# Mutating a minibinder against inosose dehydratase

The target is inosose dehydratase from Eubacteriales.

Target sequence: MYNLKFGCQSYPWKMGKHFGQLPRMLKVAAEAGIVCCFHPNSAKNSLFRTEEDYEAMFELIQPTAIGWAPDVGHIENGGMSAIEQMKAHRDLIRHVHFKDRIAQNEWAVMGEGKIDYPAIIQYLAETGYLGWIMVEDESPRAETDSDGVVAEDGKYMCRQIHR

Starting binder: DDFDDDFEDVDFRLLREIRERLRRASPDAEVEFFLVDSKGNAARIVARGDGSVTLTPVIPGRTSAYFPLPR

The two are predicted to dock like this:
Amino acid sequence: MYNLKFGCQSYPWKMGKHFGQLPRMLKVAAEAGIVCCFHPNSAKNSLFRTEEDYEAMFELIQPTAIGWAPDVGHIENGGMSAIEQMKAHRDLIRHVHFKDRIAQNEWAVMGEGKIDYPAIIQYLAETGYLGWIMVEDESPRAETDSDGVVAEDGKYMCRQIHR
Amino acid sequence: DDFDDDFEDVDFRLLREIRERLRRASPDAEVEFFLVDSKGNAARIVARGDGSVTLTPVIPGRTSAYFPLPR
């Protein structure tokens, strides 16, 4: 057994780290074929949240091996059009997150919000996106019925992908 | 041939810039990354303005699930 016991078997998933440790962590991840992506959210304390922030982020990561993982819900919540941002920066996309939204800071089960996910899914398919789509449900119902919400999200996604 | 070390990695320069921006913003400012492998296993990394970093696994079946697009 290789010396992965300290990294893999303990699953120190919630370990605190210091920022100075990140460069080596990300280098080791890259050597193992693990992709690192910026995933801006839309919380008040998020460093990258608005359109101006996103433009700065894209300039920073363009020359690097680090990609972008758009979260459609957070992009819309930050005052932007997710599909337009994705079209403008398609070459940076390495991973995709879906979260549906009714209004500012009001998350919804997939299909119960207002985001045009059929159009976004079609765009990803037409441009040859081969990665995964992670649905991340933060609706109020997820707090009390997470299994039911995930099942509903799954039914929605299957209907849209297999249309 | 051009193997980077810790001090000459392009990603290191990016991370140094991120640290500076976080520090200038506030101690509680945050930036989020995801690590994703080819099997879809993922971990969330949150770096904060106070210099702390938290690594948290993404556990499918709680409030998240993965879907591949058909070709």

All structures and binding outcomes here are computed predictions, not measurements.

## Arg19Ala, Arg21Lys, Leu35Phe

The binder's helical Arg19 touches target Phe19, Arg21 touches Leu47 and Leu60, and first-strand Leu35 meets Ile34 and Cys36. Is this mutant predicted to be stronger, weaker or unchanged?

Weaker, so the starting design remains the running best. Phe35 adds target Leu26 and Ala29, but the shorter Lys21 loses Leu60, which may contribute.

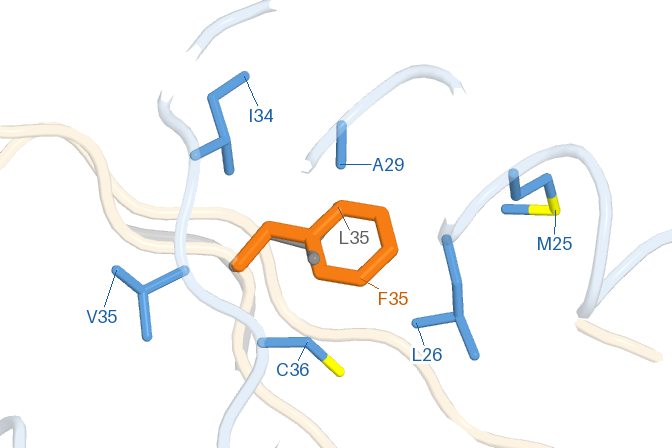
Leu35Phe near target Leu26, Ala29 and Cys36, with old side chains gray, new ones orange and target residues blue. Each close-up shows one of several predicted models, with close polar atoms joined by dashes; a bond that most other predictions lack is treated as absent in the text.

## Phe33Leu, Asn41Arg, Thr63Arg

Binder Phe33 lies against target Cys36, Cys37 and Phe38, Asn41 has no lasting contact, and loop residue Thr63 shares a backbone hydrogen bond with Asp137. Do these mutations sacrifice predicted strength?

No, it improves, and this becomes the running best. Leu33 gives up Cys37, while the long, positive Arg63 reaches target Ala142 and forms a salt bridge with Glu143. That may help, though no mutation is tested alone.

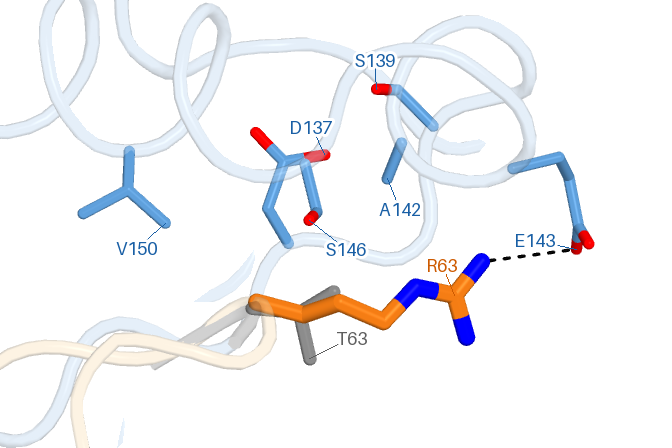
Thr63Arg near target Asp137, Ala142 and Glu143.

## Gly40Leu, Gly51Ile, Pro68Leu

Binder Gly40 grazes target Trp132, Pro68 rests on it, and Gly51 bonds to the backbone of Phe19. Is modelled binding enhanced?

No, it is greatly diminished, and the mutant is dropped. Both leucines touch Trp132 and the backbone bond survives, so contacts offer no explanation. Replacing glycine and proline may strain the binder's fold.

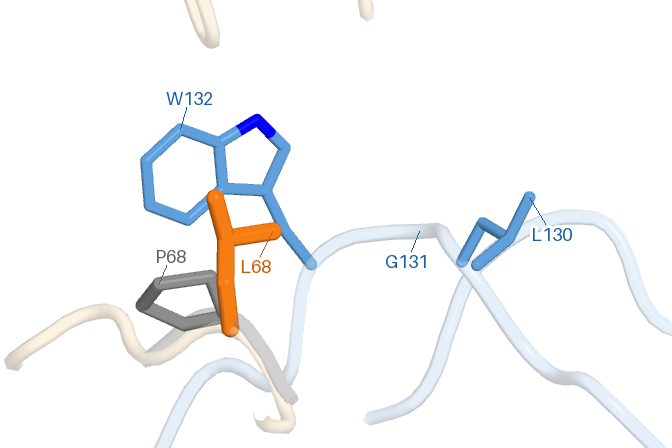
Pro68Leu beside target Trp132.

## Leu15Ala, Leu35Tyr, Ala65Met, Pro68Ala

Binder Leu15 touches target Leu22, Pro23 and Leu26, and Leu35 touches Ile34 and Cys36. On the last strand, Ala65 pairs with Val135 and Pro68 meets Trp132. Would this be a predicted step backward?

Yes, a large one. Met65 gains target Val150 and Gly154, but Ala15 loses Leu26. Thinner hydrophobic packing, or again losing the rigid proline, could be responsible.

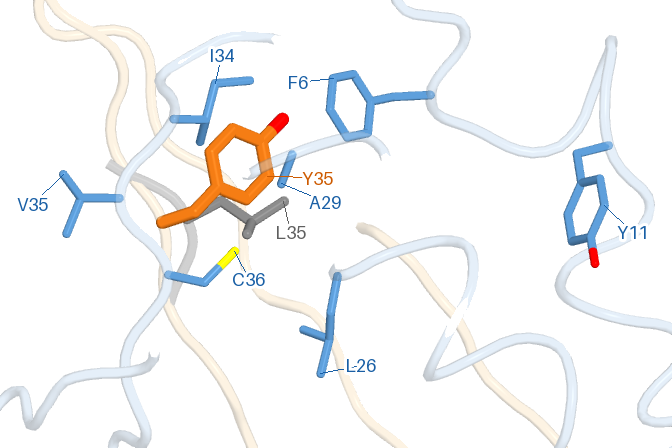
Leu35Tyr near target Ile34 and Cys36.

## Phe7His, Leu14Met, Ala65Val

Binder Phe7 has no stable contact, Leu14 nestles among target Phe38, Leu60, Ile61, Thr64 and Ile66, and Ala65 pairs with Val135. What is the computed consequence?

Essentially unaltered binding, so the running best stays. Met14 loses target Ile61 and Val65 gains Val150, hydrophobic changes that may offset each other.

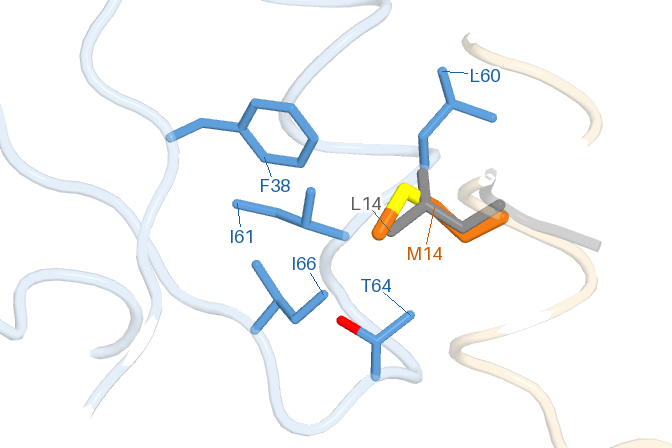
Leu14Met among target Phe38, Leu60, Ile61 and Ile66.

## Ala47Pro, Arg63Met, Pro70Tyr

Binder Ala47, in the second strand, touches target Phe19, Arg63 bridges to Glu143, and Pro70 meets Ile161. Does this mutant hurt predicted binding?

Yes, badly, and no reliable complex emerges, leaving its contacts unknown. Proline lacks a backbone hydrogen bond donor, so Pro47 may disrupt the strand.

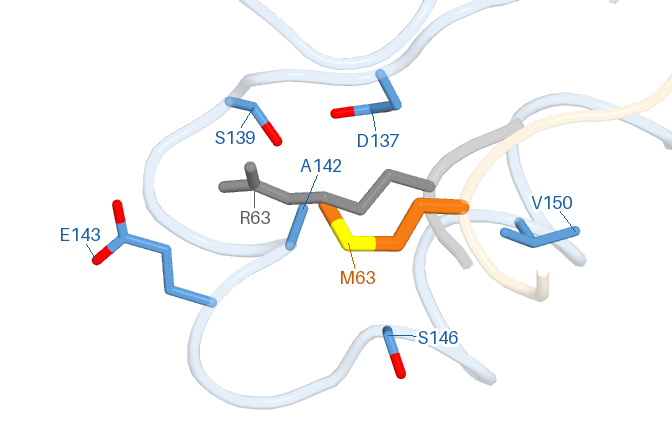
Arg63Met near target Asp137 and Glu143.

## Asp11Glu, Val31Thr, Gly51Glu, Ala65Leu

Binder Asp11 brushes target Thr64 and Ala65, and Val31 touches Leu47 and Phe48. Binder Gly51 and Ala65 bond to the backbones of Phe19 and Val135. Is the prediction stronger, weaker or unchanged?

Stronger, making this the running best. Glu11 lies against target Thr64 and Ile66 and bonds to the Ala65 backbone, Glu51 meets His18, and Leu65 reaches Val150 and Asp153. Thr31 loses Phe48, while binder Phe7 settles onto Leu26, Lys27 and Ala30. The longer side chains probably bury more surface together.

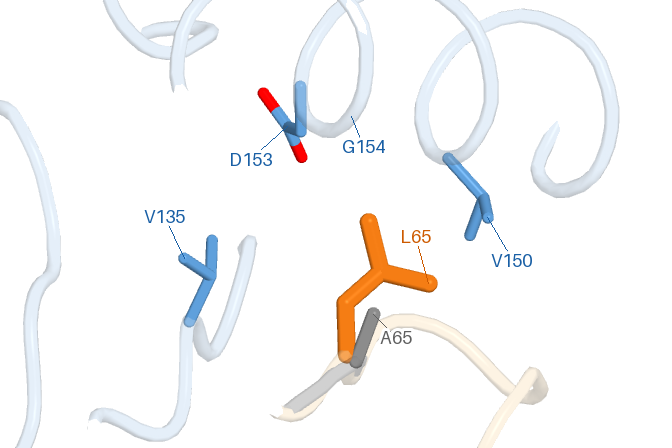
Ala65Leu near target Val135, Val150 and Asp153.

## Val10Pro, Glu30Ser, Tyr66Val

Binder Val10 touches target Thr64, Glu30 pairs with Asn45 and Leu47, and Tyr66 covers Trp132 and Met134. Is predicted strength sacrificed?

No, it is about preserved, and the running best stays. Pro10 and Val66 keep their partners, and Ser30 keeps both backbone bonds, which may matter more than its side chain. Binder Phe7 loses its recent contacts without evident cost.

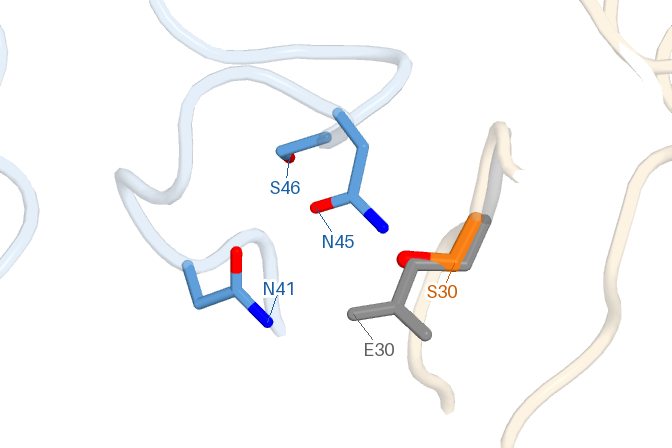
Glu30Ser near target Asn41 and Asn45.

## Glu11Asp, Arg41Asn, Arg63Thr, Leu65Ala

These mutations restore starting residues. Binder Glu11 touches target Thr64 and Ile66, Arg41 skims Lys5, Arg63 engages Asp137 and Glu143, and Leu65 meets Val150 and Asp153. Is modelled binding enhanced?

No, diminished. Asp11 and Ala65 retain hydrogen bonds but lose their packing, and Thr63 loses both the salt bridge and the Asp137 bonds. The losses probably add up.

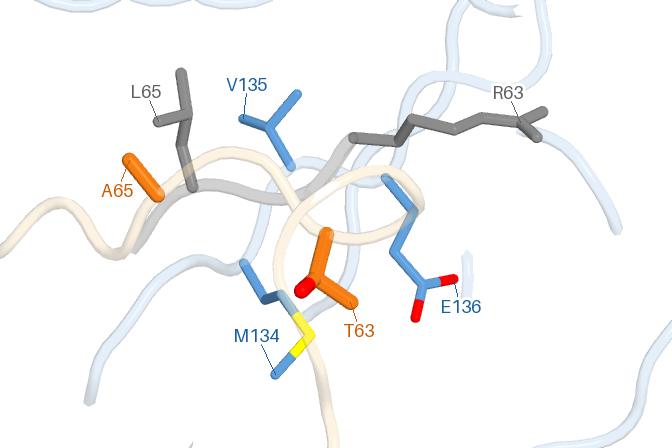
Arg63Thr and Leu65Ala near target Met134, Val135 and Glu136, with the old binder overlaid on the new pose.

## Leu22Ser, Glu32Lys, Ser38Ala

Binder Leu22 touches target Leu47, Glu32 hydrogen-bonds to His39 and Asn41, and Ser38 grazes Trp132. Would predicted binding take a step backward?

Yes, a long one. Lys32 keeps only its backbone bond, Ser22 hardly reaches Leu47, and Ala38 loses touch. Lost hydrophobic cover and the charge reversal are both plausible causes.

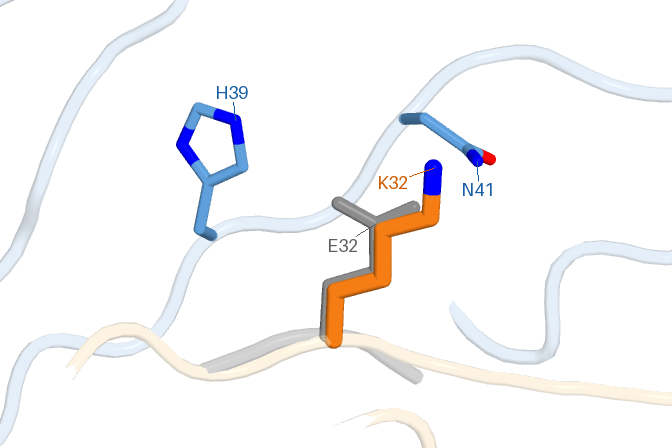
Glu32Lys beside target His39 and Asn41.

## Glu30Gln, Glu32Gln, Ser64Ala, Tyr66Gln

Binder Glu30 rests on target Asn45, Glu32 bonds to His39 and Asn41, Ser64 brushes Met134, Val135 and Val150, and Tyr66 covers Trp132 and Met134. What happens to computed binding?

It is little altered, and the mutant is not kept. Gln66 holds both partners. Gln32 loses its side-chain bonds, but Gln30 gains bonds to target Asn41 and Asn45, perhaps compensating.

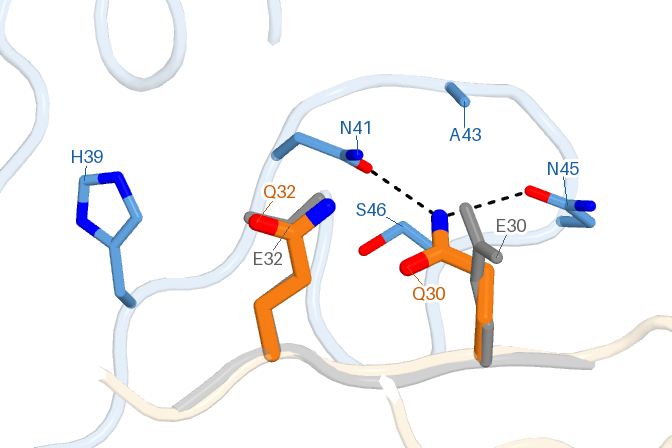
Glu30Gln and Glu32Gln near target His39, Asn41 and Asn45.

## Phe7Tyr, Glu11Asp, Arg21Tyr, Ser52Tyr

Binder Phe7 touches target Leu26, Lys27, Ala30 and Ile66, and Glu11 engages Thr64, Ala65 and Ile66. Arg21 meets Leu47 and Leu60, while Ser52 skims Lys17. Does the prediction suffer?

Yes, severely. Tyr21 keeps its partners, but Tyr7 and Tyr52 find none, and Asp11 loses its hydrogen bond and most contact. The start of the helix may loosen, though that hardly explains so large a drop.

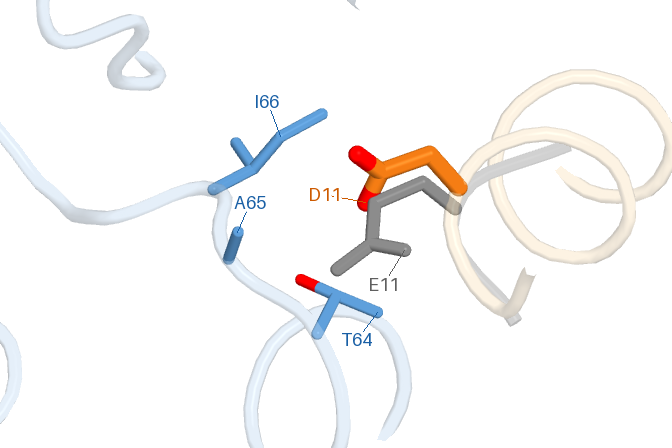
Glu11Asp beside target Thr64, Ala65 and Ile66.

## Leu33Tyr, Val36Ile, Glu51Arg, Thr56Asn

Binder Leu33 touches target Cys36 and Phe38, Val36 meets Val35 and His95, Glu51 engages His18 and Phe19, and Thr56 has no regular partner. Stronger, weaker or unchanged in the model?

Much weaker. Tyr33 and Ile36 keep their contacts, while Arg51 loses the backbone bond and barely reaches target Lys17 and His18. Tyrosine's hydroxyl may suit the hydrophobic site poorly, and arginine may be repelled by Lys17.

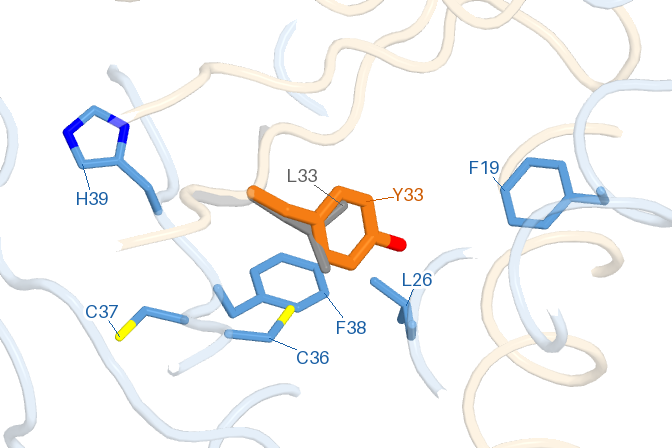
Leu33Tyr near target Cys36 and Phe38.

## Leu33Met, Phe34Leu, Leu35Lys, Pro57His

Binder Leu33 touches target Cys36 and Phe38, Phe34 covers His39, His97 and Met134, Leu35 meets Ala29, Ile34 and Cys36, and Pro57 meets Cys8 and Tyr11. Is predicted strength sacrificed?

Yes. Met33 trades Cys36 for Leu26, Leu34 packs only against His39, Lys35 keeps only Ile34, and His57 just grazes Gln9. A smaller side chain at 34 and a charge at 35 probably weaken the strand's hydrophobic grip.

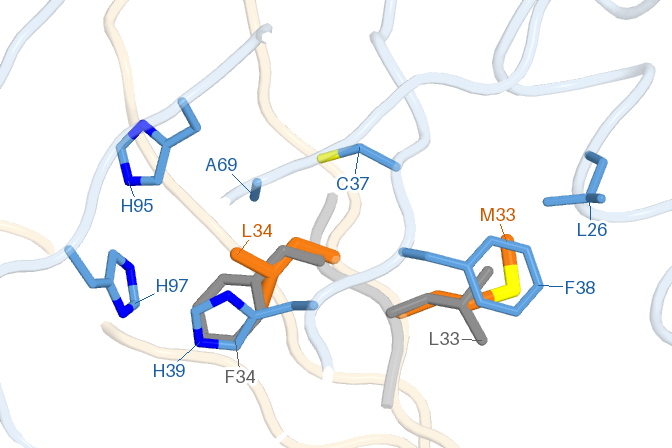
Phe34Leu and Leu33Met near target Leu26, Phe38, His39 and His97.

## Asp6Glu, Glu51Gly, Arg63Asn, Tyr66Leu

Binder Asp6 brushes target Glu31, Glu51 engages His18 and Phe19, Arg63 bonds to Asp137 and Glu143, and Tyr66 covers Trp132 and Met134. Is computed binding enhanced?

No, it is essentially unaltered, so the running best stays. Glu6 and Gly51 lack steady contacts, and Leu66 keeps both partners. Asn63 retains the Asp137 bonds without the salt bridge, suggesting that the bridge is dispensable.

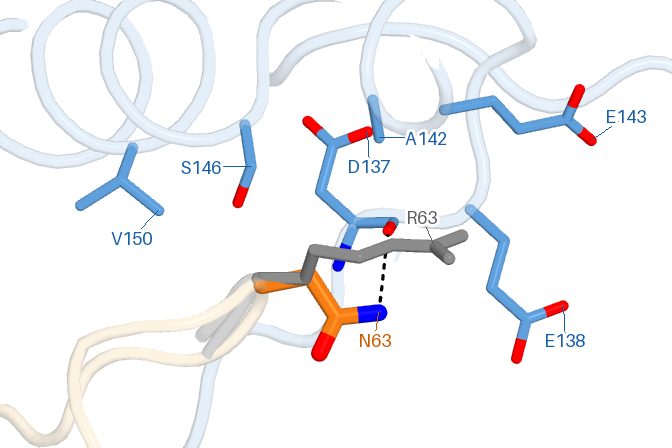
Arg63Asn near target Asp137 and Glu143.

## Leu22Phe, Leu55Met, Leu69Glu

Binder Leu22 touches target Leu47, Leu55 meets Trp13, and Leu69, in the tail, sits among Leu124, Tyr129, Ile133 and Ile161. Is this a predicted step backward?

Yes, and the binder shifts position. Phe22 adds target Phe19 and Met55 moves to Tyr11, but Glu69 leaves its pocket, probably because burying a charge there is costly.

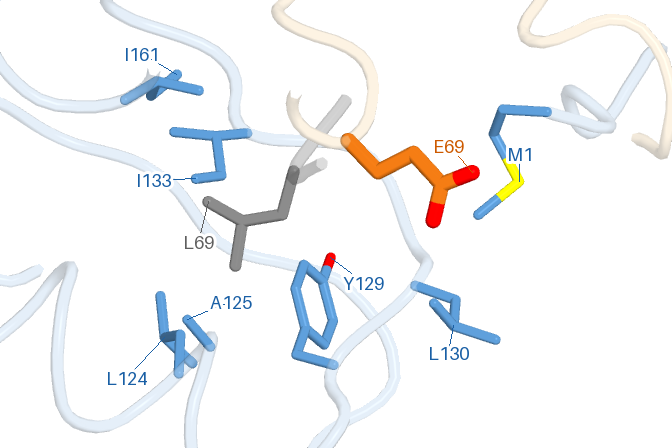
Leu69Glu near target Leu124, Tyr129, Ile133 and Ile161.

## Ile45Arg, Leu55Val, Phe67Trp

Binder Ile45 touches target Leu22, Leu55 meets Trp13, and Phe67 fits among Val135, Gly154, Met157 and Ile161. What is the modelled consequence?

Greatly reduced binding, with no trustworthy placement of the binder. Arg45 may put charge in a greasy site, or Trp67 may overfill its pocket, but both are guesses.

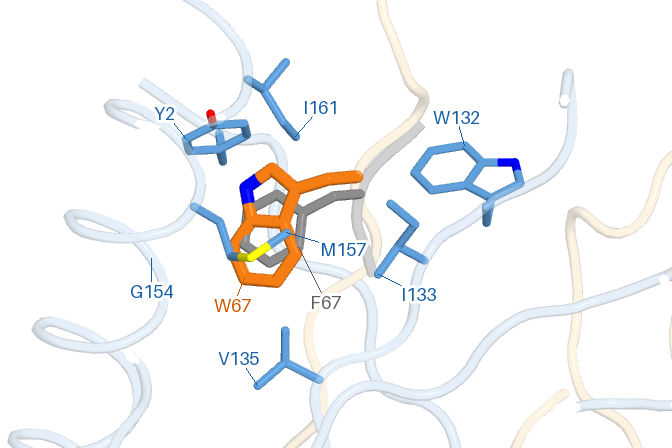
Phe67Trp near target Val135, Gly154, Met157 and Ile161.

## Glu11Asn, Glu30Phe, Ser64Tyr, Tyr66Met

Binder Glu11 engages target Thr64, Ala65 and Ile66, Glu30 pairs with Asn45 and Leu47, Ser64 brushes Met134, and Tyr66 covers Trp132 and Met134. Do these mutations hurt predicted binding?

No, it is about unchanged, and the running best stays. Asn11 keeps only its hydrogen bond, and Met66 keeps both partners. Phe30 spreads over target Asn41, Ala43 and Ser46, and Tyr64 over Met134 and Glu136. Aromatic rings may gain little on these largely polar surfaces.

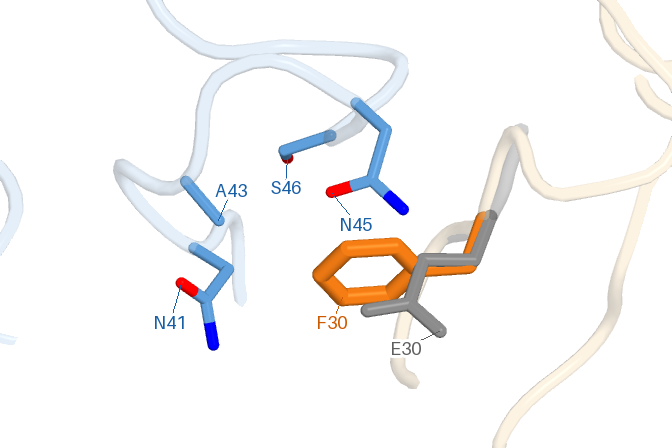
Glu30Phe near target Asn41, Ala43, Asn45 and Ser46.

## What does this target want from a binder?

The best design carries Asp11Glu, Val31Thr, Phe33Leu, Asn41Arg, Gly51Glu, Thr63Arg and Ala65Leu. It is predicted to bind better than the start, with a confidently modelled interface.

Final binder: DDFDDDFEDVEFRLLREIRERLRRASPDAETELFLVDSKGRAARIVARGDESVTLTPVIPGRRSLYFPLPR

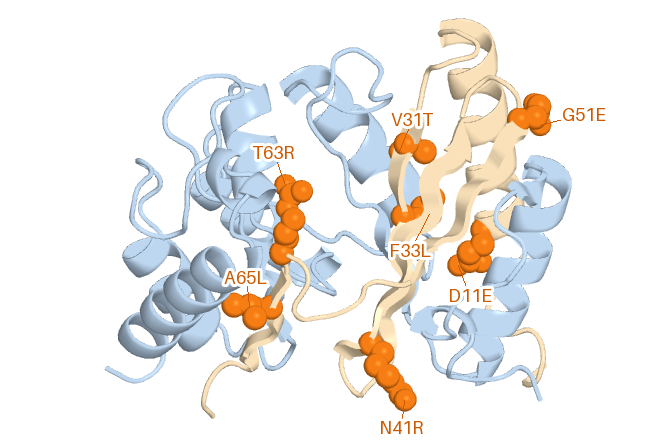
The final complex, with the target pale blue, the binder pale orange and mutated side chains as orange spheres.

The predictions favor strands that pair with the target's backbone: binder residues 30 to 36 along target Val35 to His39, Asn45 and Leu47, and binder residues 63 to 67 along Ile133 to Asp137.

They also favor well-fitted hydrophobic side chains: binder Leu14, Leu15, Ile18 and Leu22 on the helix, Leu33, Phe34 and Leu35 on the first strand, and Leu65, Phe67 and Leu69 toward the tail. Binder position 11 suits glutamate or asparagine bonding to the target's Ala65 backbone, and 63 suits arginine or asparagine bonding to Asp137. Positions 30, 64 and 66 tolerate varied chemistry.

Every mutant combines several mutations, so individual blame is uncertain. Still, the predictions argue against charges at binder positions 35, 45 and 69, positive residues at 32 and 51, shrinking Leu15 or Leu22, enlarging Phe67, replacing Pro68, and putting proline at 47.